The target is a Band 7 domain-containing protein from Ecdysozoa.

Target sequence: MHTISIAKYQVVQEYERALIFRLGRLKTGGIRGPGIYFRIPCIETIHKVDLRTVSFDVPVQEVLTKDSVTITVDAVVYYHVQDPLSAILKVHDYRESTRLLAATNLRTALGSRRLSAILEERGQISQAVQTALDAPTDPWGILVERIEM

Starting minibinder sequence: SNYEKVSYEDLSPEEKEFADRAERELAEELRGTGYSVRIKPFRQDDDGVIRFGLNITLYDPDGNPVFANIIFLEDSEEGLEAVKEEIRRIIQ

Predicted complex (target, then binder):
Amino acid sequence: MHTISIAKYQVVQEYERALIFRLGRLKTGGIRGPGIYFRIPCIETIHKVDLRTVSFDVPVQEVLTKDSVTITVDAVVYYHVQDPLSAILKVHDYRESTRLLAATNLRTALGSRRLSAILEERGQISQAVQTALDAPTDPWGILVERIEM
Amino acid sequence: SNYEKVSYEDLSPEEKEFADRAERELAEELRGTGYSVRIKPFRQDDDGVIRFGLNITLYDPDGNPVFANIIFLEDSEEGLEAVKEEIRRIIQ
């Protein structure tokens, strides 16, 4: 008889929610709130989703401005998950997908402006990118709170 | 931020004309490419000034969003051309 570690206890914090899948299907009961849960290894998978505001860096690659100046601008994106179910089910990796989409949109927003406008209107550009991201991220259950350049 | 989604039925005639024009011109830009756009009207309160705009999302043939932008009504000509230019760059 082999010794088997059949189960792992998983603690779900107050600021987290969990989805437990059994053989690829979401277990009855849906989203799990705070508590201690039992996961069967190899049969069940757990996805814990942090509901708090988190941030990530978006290193903007070299961007050619409208007036042909090459710049590099770093940005930080703040978001939180509004709907953990959608974030796990509707997109492969909501963190990475949000990061890539934000990077693309920031690059586009900078490339459509002259350097002087970028330097004078950072707040407006950040707000425009934030607003633009609402439409594609809403189905994922993600709210982009703000972007800092 | 004071961003509010607006249904098409609640738009003024000028706002509807802008949305319809954007739909027609972007659909033509995307003809035959497999890409699609989704346009969502919105209003935003900028320090007591209500602005109307369109939130435009470009989707690749697999249904993934690859680009999003907003165009305010007062910048409609330049904004729409800028979006078309970005779409061309992405698709090439």

Every structure here is computed, and every binding outcome is inferred from those models rather than measured.

## Design 1

Does mutating the binder's tyrosine 3 to tryptophan and valine 66 to glutamine make the association less stable?

Yes, it is predicted to be far less stable, and no reliable complex emerges. Tyr3 rests against the target's Thr131 and Asp134, while Val66 grazes its Leu101 and Thr104. A bulkier ring may fit poorly, or a polar amide may be unwelcome beside leucine. The starting design remains the baseline.

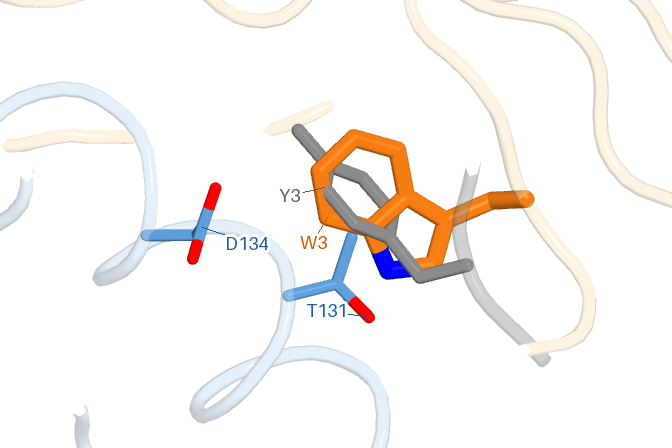
Tyrosine 3 to tryptophan is shown near target Thr131 and Asp134, with the old side chain gray, the new one orange and target residues blue. In every panel, a dashed line is a polar contact in that particular model; the text goes by what most predictions agree on, which may be fewer bonds.

## Design 2

Before I order the binder with asparagine 55 to arginine and phenylalanine 67 to serine, do these mutations hurt binding?

Yes, predicted binding suffers badly. In the baseline, Asn55 hydrogen-bonds to the backbone of target Thr131 and nestles against Ala132 and Ala135, while Phe67 covers target Thr108. Arginine is probably too long for the first role and serine too small for the second, and the model cannot place this binder confidently.

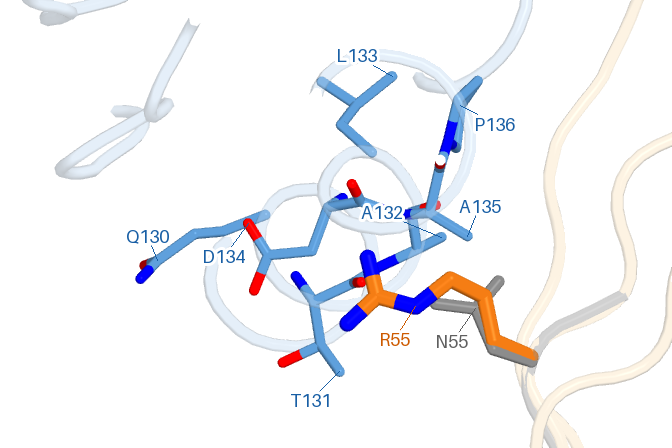
Asparagine 55 to arginine is overlaid beside target residues Gln130 through Pro136.

## Design 3

How does the binder with serine 1 to aspartate and asparagine 55 to leucine fare against the baseline?

It fares far worse in the prediction, with no dependable binding position. Ser1 only brushes target Gln130, so suspicion falls on Leu55. Leucine is close to asparagine in size, but its side chain cannot hydrogen-bond to the target's backbone.

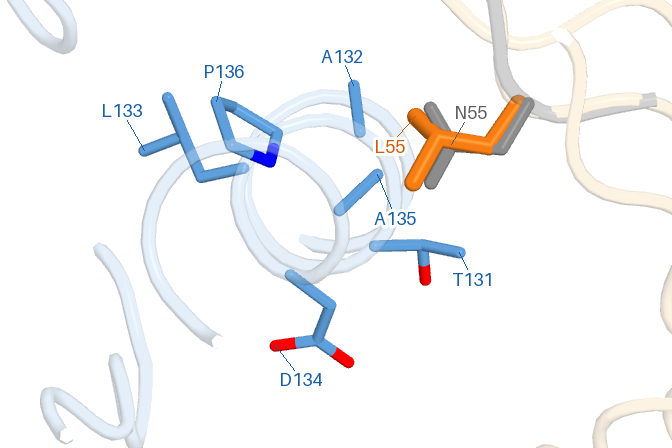
Asparagine 55 to leucine is overlaid beside target residues Thr131 through Pro136.

## Design 4

Is the association less stable with the binder's phenylalanine 42 to tryptophan and isoleucine 70 to tryptophan?

Yes, modelled stability drops sharply, and the binder's placement becomes uncertain. Phe42 and Ile70 both press on target Thr131, and Ile70 also meets Ala128 and Ala132. Two large rings against the same stretch of helix may hold the partners apart.

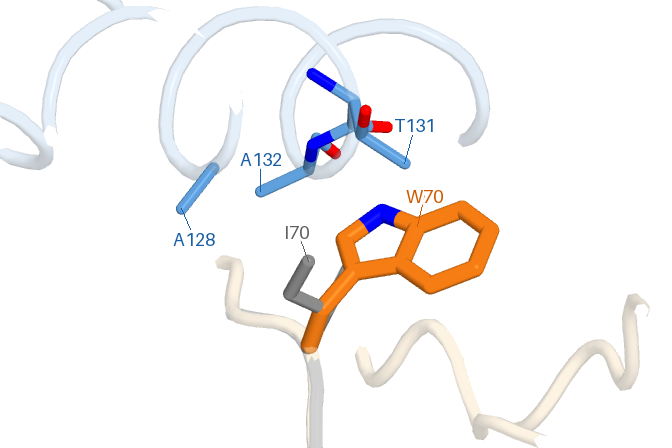
Isoleucine 70 to tryptophan is overlaid near target Ala128, Thr131 and Ala132.

## Design 5

If I order phenylalanine 67 to tyrosine and alanine 68 to serine in the binder, will binding suffer?

No, it is predicted to improve, and this becomes the baseline. Tyr67 preserves the ring's contact with target Thr108. Ser68 keeps alanine's backbone hydrogen bond to target Asn105 and its packing against Ala132 and Pro136, then adds hydrogen bonds to Asn105 and the Ala132 backbone. A small hydroxyl plausibly suits this close fit, though Tyr67 may contribute too.

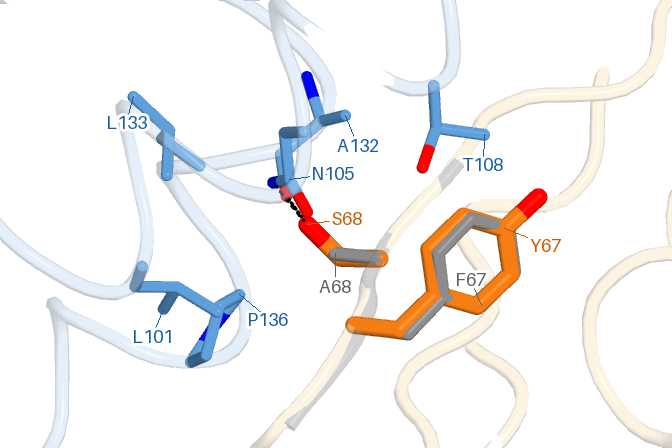
Alanine 68 to serine and phenylalanine 67 to tyrosine appear with target Asn105, Thr108, Ala132 and Pro136.

## Design 6

How does the binder fare with serine 1 to leucine and valine 66 to threonine?

It is predicted to fare much worse, and no convincing complex forms. Ser1 just reaches target Gln127, and Val66 only skims target Leu101 and Thr104, so these contacts explain little. Threonine is, however, another polar replacement at 66, hinting that the position prefers a hydrophobic residue.

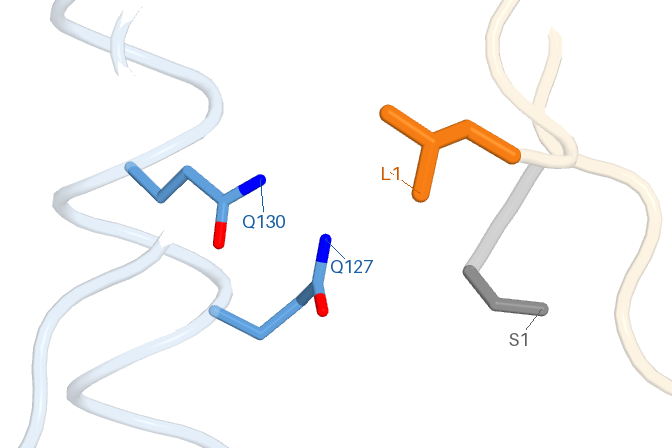
Serine 1 to leucine is overlaid near target Gln127 and Gln130.

## Design 7

Do the binder mutations asparagine 55 to leucine and serine 68 to alanine destabilize the association?

Yes, the computed association is far less stable, with no trustworthy arrangement. Both mutations remove side chains that hydrogen-bond to the target, Asn55 at Thr131 and Ser68 at Asn105 and Ala132. The starting design docks with Ala68, so Leu55 is the likelier cause.

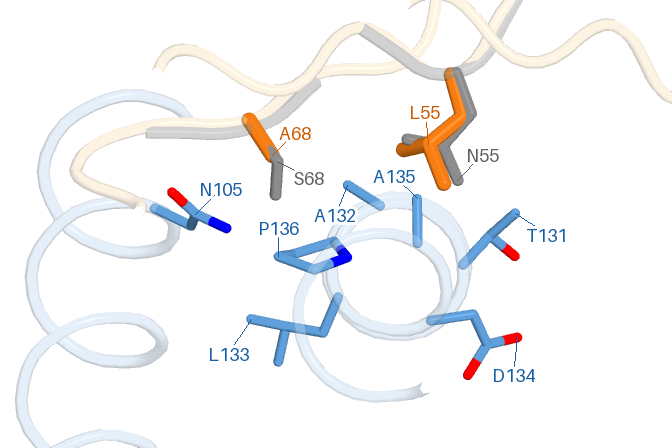
Serine 68 to alanine and asparagine 55 to leucine are overlaid near target Asn105 and Thr131 through Pro136.

## Design 8

Before ordering a binder with asparagine 55 to valine and serine 68 to glutamine, should I expect weaker binding?

Yes, predicted binding is much weaker. The binder moves elsewhere on the target, where Val55 touches Leu85, and Gln68 meets Ile31 and hydrogen-bonds to Asp83. Valine lacks the polar group used at target Thr131, and glutamine may be too long for serine's spot by Ala132.

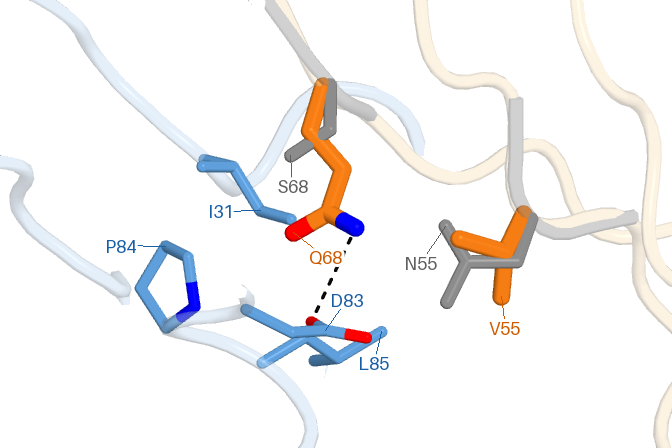
Serine 68 to glutamine and asparagine 55 to valine are overlaid with target Ile31, Asp83, Pro84 and Leu85.

## Design 9

How does the binder with lysine 40 to glutamine and valine 66 to isoleucine compare with the baseline?

It fares better in the prediction and becomes the baseline. The contacts do not show why: before and after, residue 40 grazes target Ala135 and residue 66 grazes target Leu101 and Thr104. Isoleucine fits a hydrophobic preference at 66, but either mutation could be responsible.

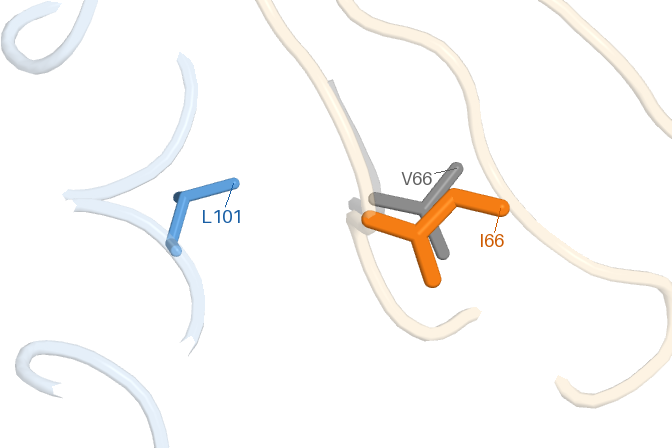
Valine 66 to isoleucine is shown beside target Leu101.

## Design 10

Does changing the binder's asparagine 55 to serine and tyrosine 67 to leucine make the complex less stable?

Yes, it is predicted to be much less stable, and the docking is unreliable. Serine is polar but may be too short to reach the backbone of target Thr131. Leucine gives up the flat ring lying on target Thr108.

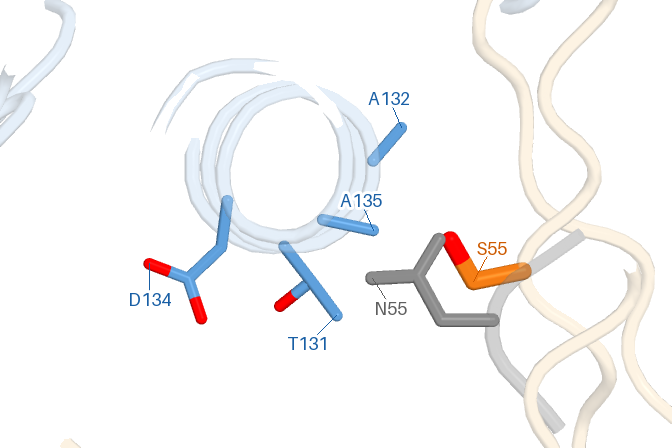
Asparagine 55 to serine is shown with target Thr131, Ala132, Asp134 and Ala135.

## Design 11

Would ordering asparagine 55 to glutamine and proline 65 to leucine in the binder cost me binding?

Yes, modelled binding suffers, and the binder relocates. Gln55 leaves target Thr131 to hydrogen-bond with Asp83 and touch Leu85. Pro65 lies against target Leu101, Pro136 and Trp140, whereas Leu65 merely brushes Arg17 and Gln82. An extra carbon may misplace the amide, or the binder's loop may need proline's rigidity.

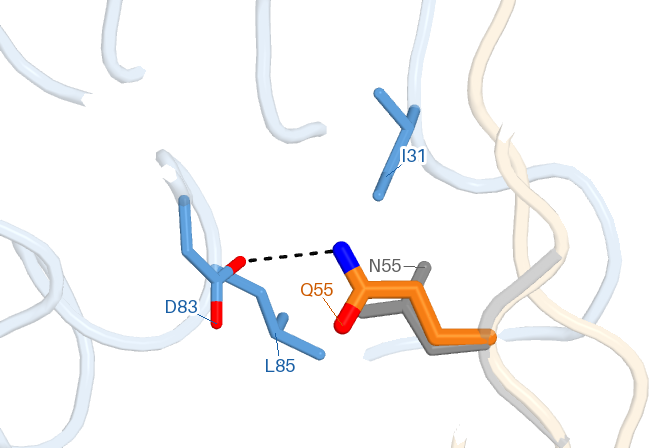
Asparagine 55 to glutamine is overlaid with target Ile31, Asp83 and Leu85.

## Design 12

How does the binder do with phenylalanine 42 to leucine and threonine 57 to valine?

It does far worse in the model, which finds no clear way to dock it. Phe42 sits on target Thr131 and Thr57 on target Pro136. Leucine may cover less of the helix than a ring does. Valine keeps threonine's shape but loses its hydroxyl, a cost the packing contact alone does not explain.

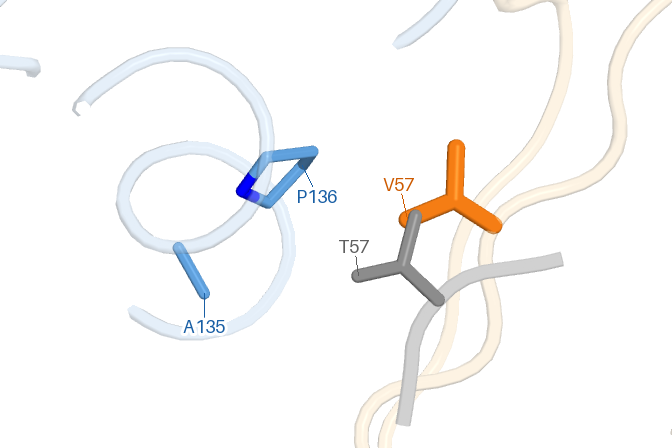
Threonine 57 to valine is shown near target Ala135 and Pro136.

## Design 13

Do the binder mutations tyrosine 3 to arginine and glutamate 86 to aspartate loosen the association?

No, it is predicted to become more stable, making this the baseline. Arg3 keeps tyrosine's packing on target Thr131, adds a hydrogen bond to it and forms a salt bridge with Asp134. The binder's Asn55 also gains a hydrogen bond to the backbone of target Ala132. The shorter Asp86 loses glutamate's hydrogen bond to target Thr108, but the gains appear to outweigh that.

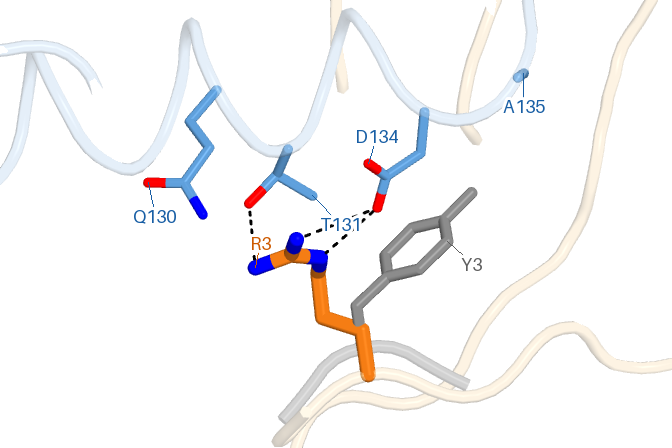
Tyrosine 3 to arginine is shown with target Gln130, Thr131, Asp134 and Ala135.

## Design 14

Before I order arginine 3 to leucine and phenylalanine 42 to methionine, do they hurt the binder's hold on the target?

Yes, predicted binding suffers greatly, leaving no credible complex. Leucine can make neither arginine's salt bridge to target Asp134 nor its hydrogen bond to Thr131. Flexible methionine may also support that threonine less well than the ring of Phe42.

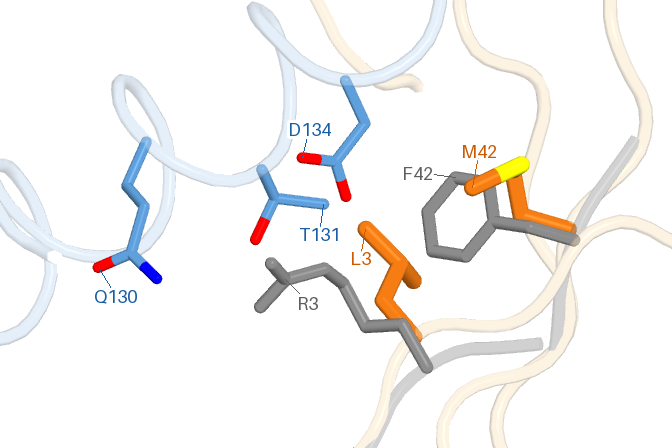
Arginine 3 to leucine and phenylalanine 42 to methionine are overlaid near target Gln130, Thr131 and Asp134.

## Design 15

How does a binder carrying asparagine 55 to phenylalanine and threonine 57 to methionine fare?

It fares far worse in the computation, without a well-defined position. Phenylalanine cannot replace Asn55's hydrogen bonds to the backbone of target Thr131 and Ala132. Both new side chains are also larger and may crowd target Ala135 and Pro136.

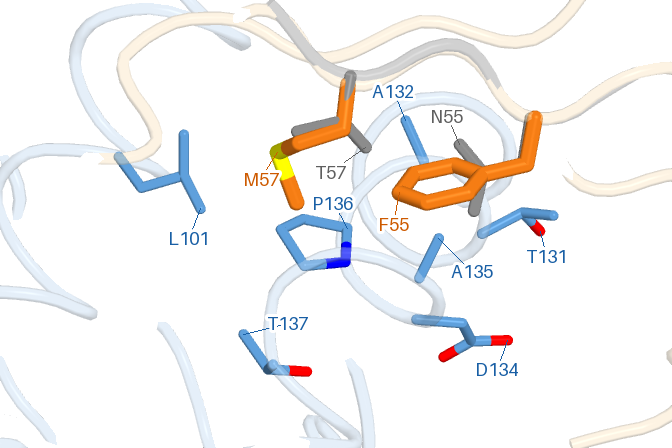
Asparagine 55 to phenylalanine and threonine 57 to methionine are overlaid near target Thr131, Ala132, Ala135 and Pro136.

## Design 16

Does mutating the binder's tyrosine 67 to glutamine and asparagine 69 to isoleucine reduce the association's stability?

Yes, predicted stability falls steeply, although the binder stays at its site. Gln67 keeps tyrosine's contact with target Thr108, adds a hydrogen bond there and reaches Thr104. The binder's Pro65 picks up packing on target Leu101, while residue 69 still only grazes target Ala132. These contacts do not explain the drop, though the missing ring may matter.

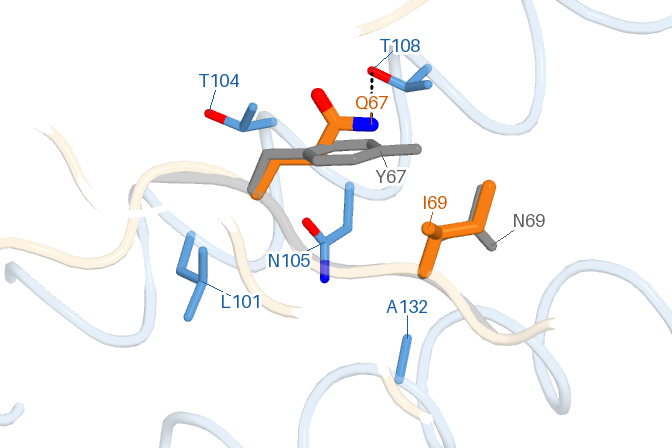
Tyrosine 67 to glutamine and asparagine 69 to isoleucine appear with target Leu101, Thr104, Asn105, Thr108 and Ala132.

## Design 17

If I order the binder with lysine 5 to leucine and asparagine 55 to arginine, does binding suffer?

Yes, it is expected to suffer severely, and the model offers no reliable placement. Leucine cannot keep Lys5's salt bridge with target Asp138. Arginine again seems too long for Asn55's place against the backbone of target Thr131 and Ala132.

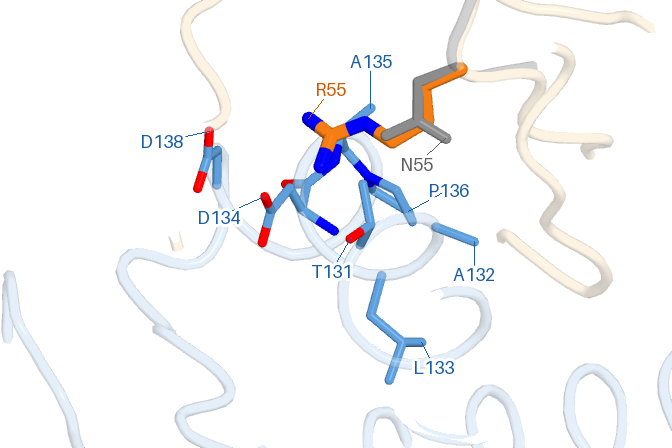
Asparagine 55 to arginine is overlaid near target Thr131 through Pro136 and Asp138.

## The overall result

Which design comes out best?

Design 13 does, with a confidently modelled interface and far better predicted binding than the start. It carries tyrosine 3 to arginine, lysine 40 to glutamine, valine 66 to isoleucine, phenylalanine 67 to tyrosine, alanine 68 to serine and glutamate 86 to aspartate.

Final sequence: SNREKVSYEDLSPEEKEFADRAERELAEELRGTGYSVRIQPFRQDDDGVIRFGLNITLYDPDGNPIYSNIIFLEDSEEGLEAVKEDIRRIIQ

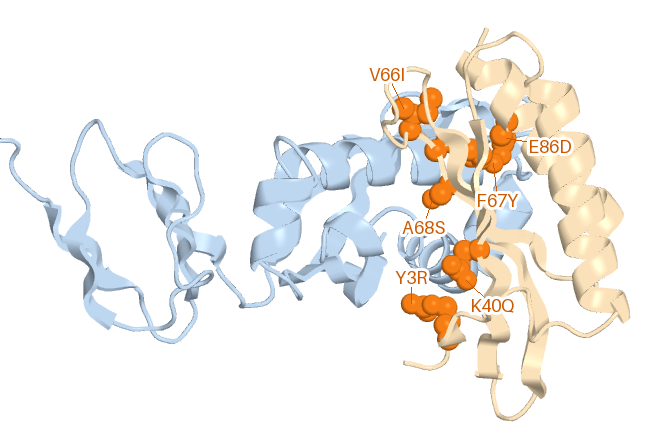
The final complex is shown with the target pale blue, the binder pale orange and side chains that differ from the start as orange spheres.

## What the target wants

What do the predictions favor in a binder?

They favor compact hydrogen-bonding side chains on the binder's strands: Asn55 against the backbone of target Thr131 and Ala132, and Ser68 against target Asn105 and Ala132. Positive charges, Arg3 and Lys5, pair with the target's Asp134 and Asp138.

Close packing completes the interface. The binder's Phe42 and Ile70 cover the target helix around Thr131, while its Thr57 and Pro65 meet target Pro136, with Pro65 also on Trp140. An aromatic residue at 67 lies on target Thr108, and a hydrophobic one at 66 sits near target Leu101.

Above all, the predictions argue against replacing Asn55, since every design that does so fares worse. They also disfavor polar residues at 66, losing the ring at 67, leucine at 3 or 5, tryptophan at 3 or 70, and the replacements tried at 42 and 57. Because mutations always come in pairs here, each single-position preference remains an inference.